# Reshaping a minibinder against Endonuclease V

Let us begin with the surface the binder covered: a patch of helices, strands and loops on Endonuclease V from Lachnospiraceae, where aromatic side chains lay among charged ones. Every structure and binding outcome here was computed from a model of the complex, and none was measured.

The target: MVVVIDADYNEETRQGHVAGIVAKDILAEKEEYIVTSIVSNIGDYIPGQFYKRELQSVESIISKMDKKDIEMIVIDGYADSGTKEHALGTFVYEEYNIPVIGIGKNKYDRCILENLEVYRGESNKPLYVTSKGIDNEKAKELVKHMAGDFRLPYFVKYADNRARDWNC

The starting minibinder, 73 residues long: LLEKILAFFLMALDDDYDEAYKRFDTYFKIFLKKNPEVLASGLSEAEVRRQFMEAMQAYIEKEKRYQAEKQRQ

Co-folded model of the target and the binder:
């Protein structure tokens, strides 16, 4: 199984609503099931240091799955920046031995890695693909061919929309 | 009709909102291609296009407010 994870955070309650879209493989057109989680006591939002609450979010979804069934994790944002400051993919890969792909919607200026851009659909604005535990050129190829006709893959938009719906 | 339009925007539109307006006709053509039953039901293309534009404006305004609140943090 592959899981695509996104979260919506409420700074007033210090909670995160996390959605994991679970599919047979990264190129699947339809999910097998969806996992959601409420995470309490999330860390404050700090520009350039997202991985604290992001790690909490990833762990909350993994804890609701059979870890042996998880072949790959896809997250919103950068999985690696080439620096120690933003090492979410490293923590997840070292802890679970599961490859991680990060899909960044915007360029992260502190990232020292190069050749991250992936263009999808008819968009002139790229995605920025990073990875741990998988070759990055392979990760970029997978993201390019994820289901959906637009800049954002279908599962990425679905995870975002489900995370924003706190009633599920 | 509106339900189909909103489902399309959830999948098609992202944070590039100014570009979305510039590419309106492209998105509308794709919407009709993916939802051929809309015109087959007897609705005029002009009426469908008008509703699509109004829904896009409303959707983008909601998304802009969401992103602005997220960035204020």
């Amino acid at each position: 199984m592959v899981v695509v994870i996104d979260a919506d955070y409420n700074e007033e309650t210090r909670q995160g609503h996390v959605a994991g879209i679970v599919a047979k493989d990264i190129l699947a057109e339809k999910e097998e099931y969806i996992v959601t989680s409420i995470v309490s006591n999330i860390g404050d939002y700090i520009p350039g240091q997202f991985y604290k609450r992001e790690l909490q979010s990833v762990e909350s979804i993994i804890s609701k799955m059979d870890k042996k069934d998880i072949e790959m994790i896809v997250i919103d944002g950068y999985a690696d920046s080439g620096t120690k400051e933003h090492a979410l993919g490293t923590f997840v890969y070292e802890e679970y031995n599961i490859p991680v792909i990060g899909i960044g919607k915007n360029k992260y200026d502190r990232c020292i890695l190069e050749n991250l851009e992936v263009y999808r659909g008819e968009s002139n604005k790229p995605l920025y693909v990073t990875s741990k535990g998988i070759d990055n050129e392979k990760a970029k190829e997978l993201v390019k061919h994820m289901a959906g006709d637009f800049r954002l893959p279908y599962f990425v938009k679905y995870a975002d929309n489900r995370a924003r719906d706190w009633n599920c | 009709l509106l339900e189909k339009i909103l489902a399309f925007f959830l999948m098609a539109l992202d944070d590039d909102y100014d570009e979305a307006y510039k590419r309106f006709d492209t998105y509308f053509k794709i919407f009709l291609k993916k939802n051929p039953e809309v015109l087959a039901s007897g609705l005029s293309e002009a009426e469908v296009r008008r509703q699509f534009m109004e829904a896009m404006q409303a959707y983008i305004e909601k998304e802009k407010r969401y992103q602005a609140e997220k960035q204020r943090q």

Each candidate carried a few changes to the working design, the best binder so far, and was compared with it.

## D15Q/Y27F

We started at the binder's loop residue D15, which formed salt bridges with the target's K125 and R151, and at Y27 in helix 2, which lay against the target's F150. This candidate roughly matched the working design in predicted binding and was set aside. Q15 held no steady contact, while F27 still met F150, suggesting that the tyrosine hydroxyl was dispensable.

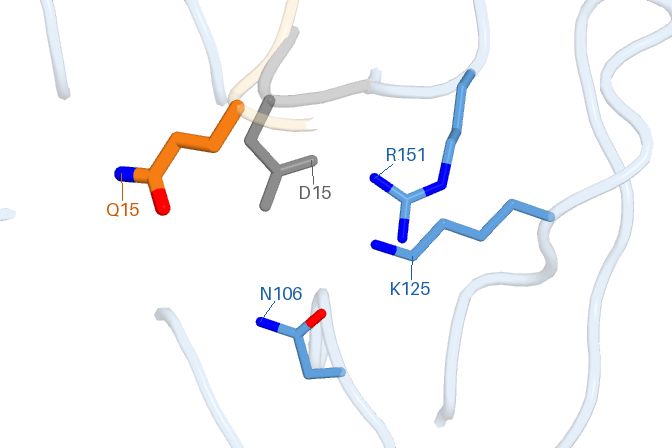
D15Q beside the target's N106, K125 and R151, with the old side chain gray, the new one orange and target residues blue. Dashes in these pictures mark polar contacts in a single prediction; some don't hold up in repeat predictions, and the text doesn't count them.

## F8Y/L13D

The binder's F8, in helix 1, rested on the target's F150, and its loop residue L13 made a backbone hydrogen bond to the target's K157. Under F8Y/L13D, computed affinity held about steady, and the working design stayed. The model could not place this candidate reliably, so the tie said little about either position.

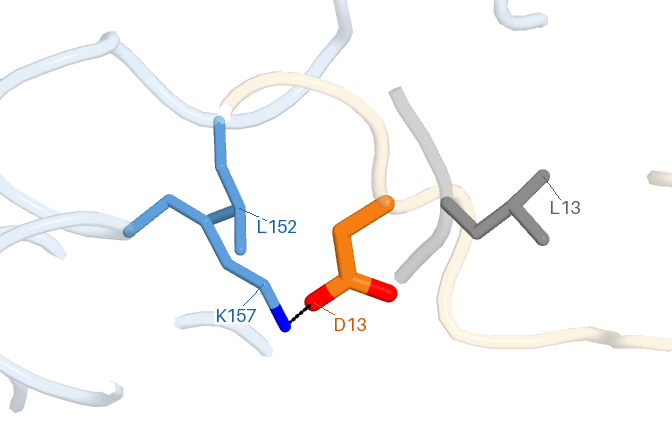
L13D near the target's L152 and K157.

## L13W/R23S

Here L13 changed along with R23 in helix 2, which bound the target's E122 through a salt bridge and a hydrogen bond to its backbone. In the model, the pair appeared to leave binding no better or worse, and was not kept. W13 only grazed the target's L152 and K157, and S23 found no lasting partner. Arginine's bonds were apparently expendable.

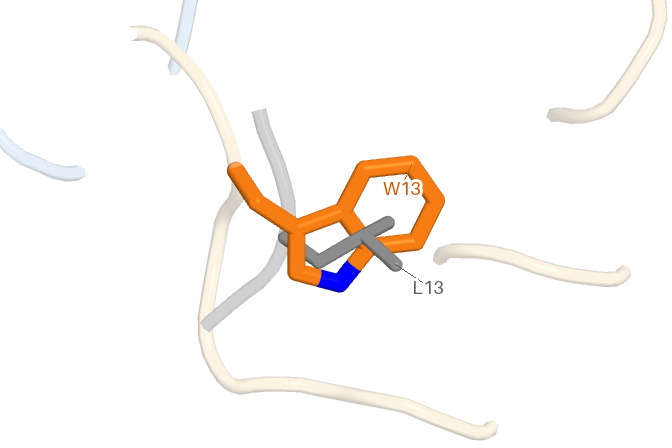
L13W, with no target residue close enough to be drawn.

## L10K/A12S

In helix 1, the binder's L10 leaned on the target's N161, and A12 on its F150. Predicted affinity for this candidate went up, and it became the working design. K10 kept its contact and added a backbone hydrogen bond to N161, while S12 stayed against F150. The binder's D15 traded the target's K125 for K105, and its D16 took up K125. A subtle reseating may explain the gain.

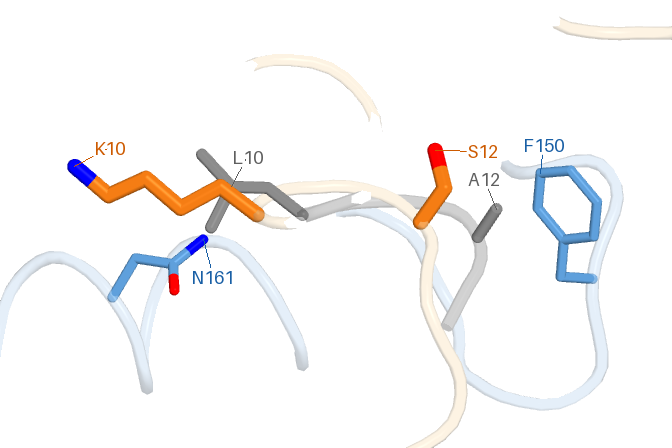
L10K and A12S with the target's F150 and N161.

## Y27Q/E63K

The binder's Y27 lay against the target's F150, and E63, in helix 4, paired with the target's R164. Together these changes produced a large loss in predicted binding and were dropped. No reliable arrangement of the complex emerged. Losing the ring or setting a positive charge opposite arginine could each have been responsible.

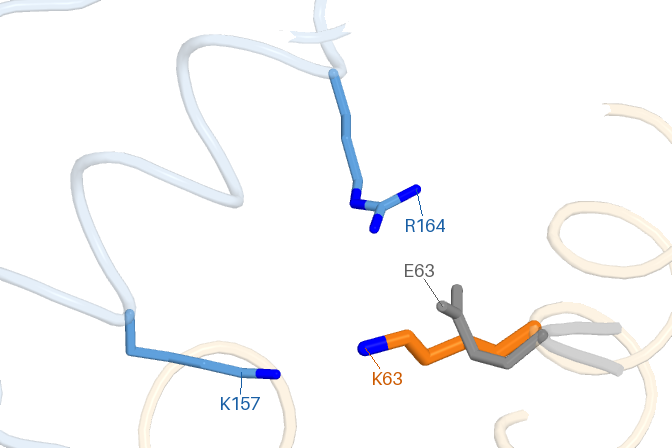
E63K near the target's K157 and R164.

## D14F/Y27W/I30P

The binder's loop residue D14 formed a salt bridge with the target's R151, while Y27 and I30 both met the target's F150. Set against the working design, this candidate's computed binding was inferior, and it was discarded. The binder shifted: F14 reached F150, but W27, P30 and F8 lost it. Proline may have distorted helix 2, though the bulkier ring and missing salt bridge were also suspects.

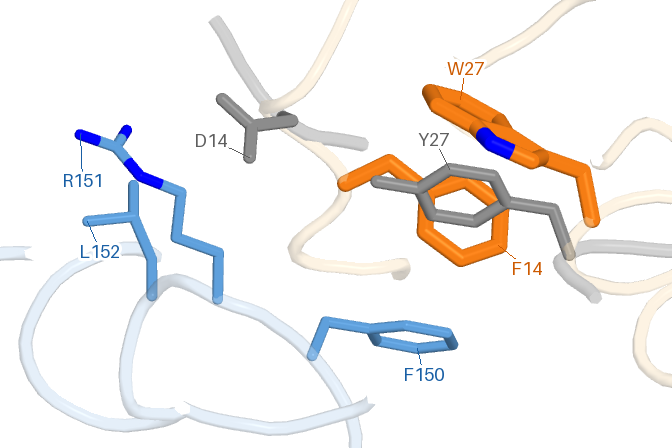
D14F and Y27W with the target's F150, R151 and L152.

## K10A/D14A/E19K

The binder's K10 engaged the target's N161, D14 paired with its R151, and E19, in helix 2, hydrogen-bonded to its S123. This candidate fell far short of the working design in predicted binding and was left behind. Its placement was uncertain, but removing acids and adding lysine near the target's K125 and R151 plausibly spoiled the charge match.

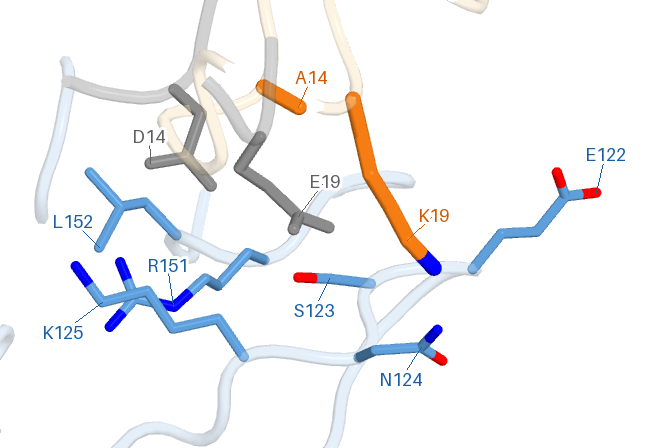
E19K and D14A with the target's E122, S123, N124, K125, R151 and L152.

## E19D/Y66R

Alongside E19 and its bond to the target's S123, we turned to Y66 in helix 4, which hydrogen-bonded to the target's D8 and lay against its R164. Under E19D/Y66R, modelled affinity went down, so the working design stood. The shorter D19 scarcely reached S123. R66 gained a salt bridge with D8 but brought its positive charge close to R164, which probably offset the benefit.

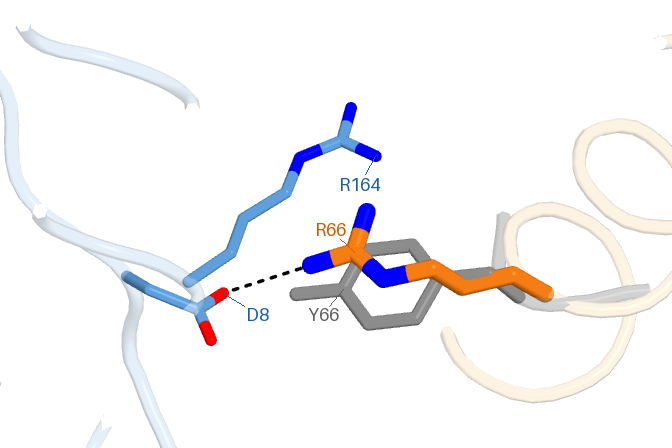
Y66R with the target's D8 and R164.

## F9E/R23L

The binder's F9, in helix 1, just brushed the target's K157, and R23 still hydrogen-bonded to the backbone of the target's E122. In the model, these changes appeared to make a far better binder, and both were carried forward. E9 had no steady contact, but L23 settled against the target's E122 and S123. The binder's T26 also gained contact with E122, and its I30 with the target's D149. Helix 2 may have fitted more closely, although leucine's share was not isolated.

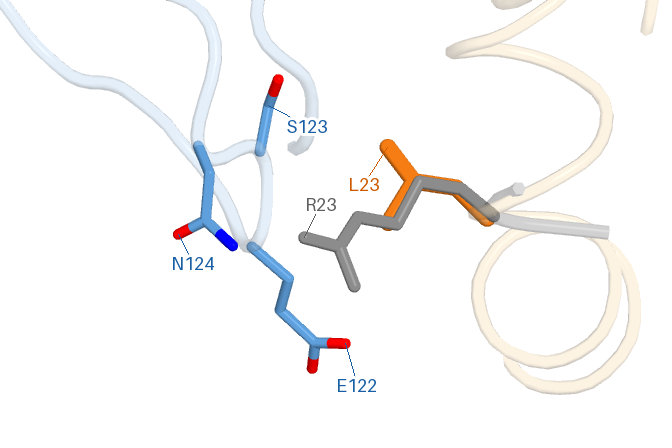
R23L with the target's E122, S123 and N124.

## L23F/Y66L

Next came the binder's L23, against the target's E122 and S123, and Y66, spanning the target's D8 and R164. Predicted affinity dropped sharply, and neither change was kept. F23 retained leucine's partners, whereas L66 lost both of tyrosine's, and the binder's K70 lost its hydrogen bond to the backbone of the target's Y9. That pointed toward position 66, without clearing the larger ring at 23.

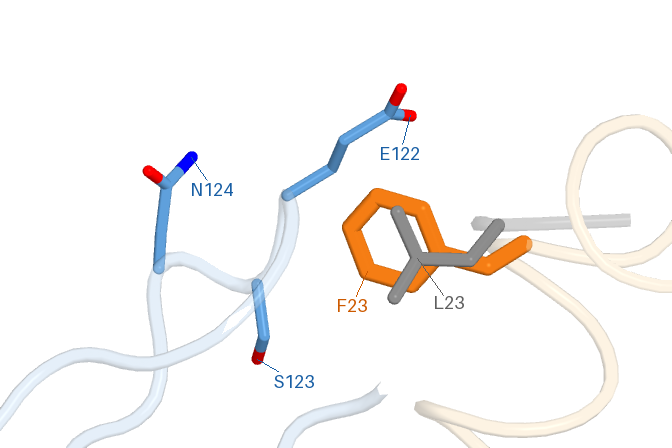
L23F with the target's E122, S123 and N124.

## K29R/Q71A

Neither K29 in the binder's helix 2 nor Q71 in helix 4 touched the target steadily. Introduced into the working design, the pair produced a gain in computed binding and was retained. R29 formed a salt bridge with the target's E122, while A71 stayed out of contact. Arginine's reach and broad charged tip offered the likeliest explanation.

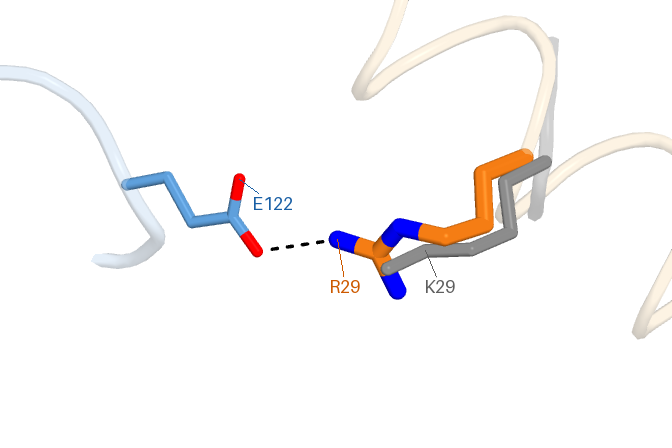
K29R with the target's E122.

## S12Q/Q67E/K70R

The binder's S12 sat against the target's F150. In helix 4, Q67 skimmed the target's R164, and K70 bonded to the target's D8 and the backbone of its Y9. Compared with the working design, this candidate was predicted to bind less well and was passed over. Q12 still met F150, and E67 found no steady partner. R70 kept the D8 salt bridge but exchanged the Y9 hydrogen bond for contact with the target's N10, perhaps a poor trade.

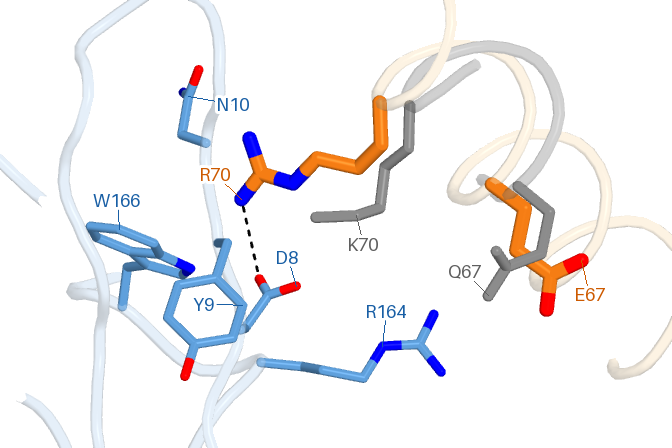
K70R and Q67E with the target's D8, Y9, N10, R164 and W166.

## E9L/M11Y/M56F

In helix 1, the binder's M11 lay against the target's Y154 and Y158; E9 and the helix 4 residue M56 had no steady target contacts. This candidate outperformed the working design in predicted binding and replaced it. Y11 met the same tyrosines, and the binder's E19 gained a hydrogen bond to the backbone of the target's N124. Ring against ring may have fitted better, though L9 and F56, still without contacts, could have helped indirectly.

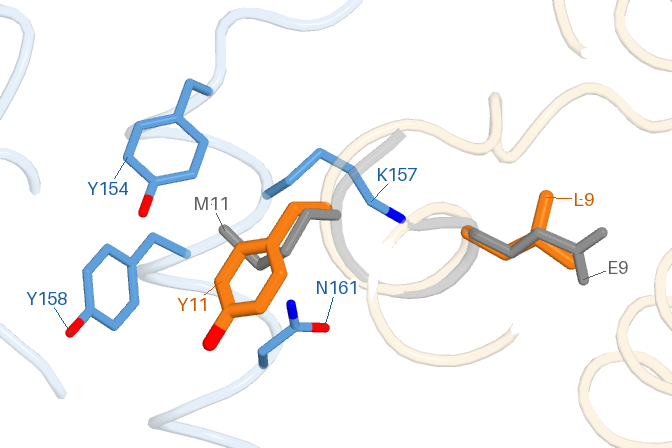
M11Y and E9L with the target's Y154, K157, Y158 and N161.

## F8Q/L13Q

We returned to the binder's F8, on the target's F150, and L13, bonded through its backbone to the target's K157. Under these changes, expected affinity fell steeply, and the working design remained. Q13 preserved the bond, but Q8 hardly reached F150. The binder's D15 left the target's R151 for K157, coming close to the like-charged D160. Weaker nonpolar cover of F150 was a plausible cause.

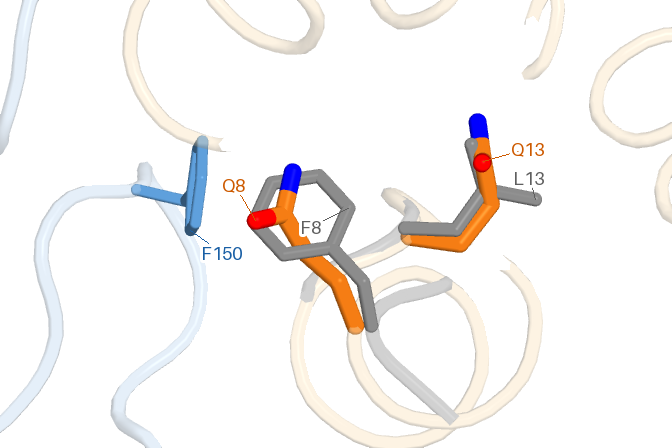
L13Q and F8Q with the target's F150.

## K10L/S12A

These changes restored the starting residues where the binder's K10 engaged the target's N161 and S12 touched its F150. In the model, they appeared to weaken binding, and were not adopted. A12 still met F150 and L10 still met N161, but the backbone hydrogen bond moved to the target's K157, and the binder's D15 lost the target's K105. This supported lysine and serine as a pair, without separating their effects.

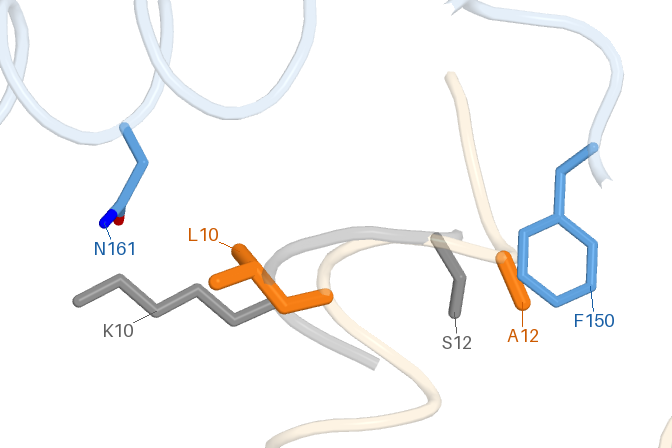
K10L and S12A with the target's F150 and N161.

## The resulting design

The best design overall carried F9L/L10K/M11Y/A12S/R23L/K29R/M56F/Q71A. It was predicted to bind far better than the start, with a confidently modelled interface.

Its sequence: LLEKILAFLKYSLDDDYDEAYKLFDTYFRIFLKKNPEVLASGLSEAEVRRQFMEAFQAYIEKEKRYQAEKARQ

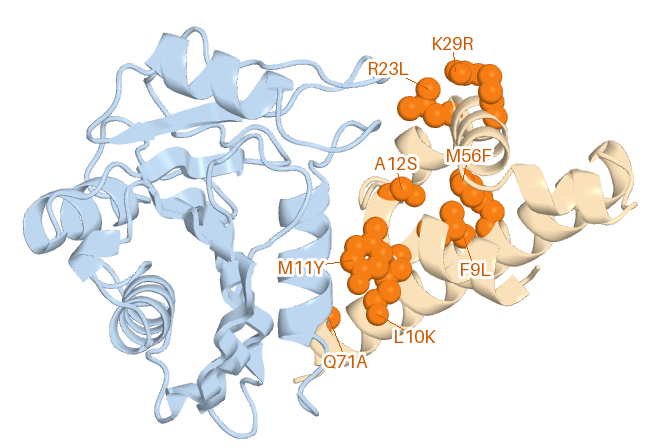
The whole final complex, with the target pale blue, the binder pale orange and side chains that differ from the start as orange spheres.

So what did this target want? The predictions favored nonpolar cover for the target's F150 from the binder's F8, I30 and a tyrosine or phenylalanine at 27, with a small serine at 12. They also favored the binder's Y11 against the target's Y154 and Y158, its K10 at N161, and its L23 and R29 at E122.

Charge matching completed the picture. Binder acids at 14, 15, 16 and 19 faced the target's K105, K125 and R151, although D15 seemed replaceable early on. In helix 4, the binder's E63, Y66 and K70 suited the target's R164 and D8.

Because changes came in groups, the warnings remained inferences. The predictions argued against glutamine in place of the binder's rings at 8 and 27, proline in helix 2, losing D14 or Y66, and positive charge facing the target's R164.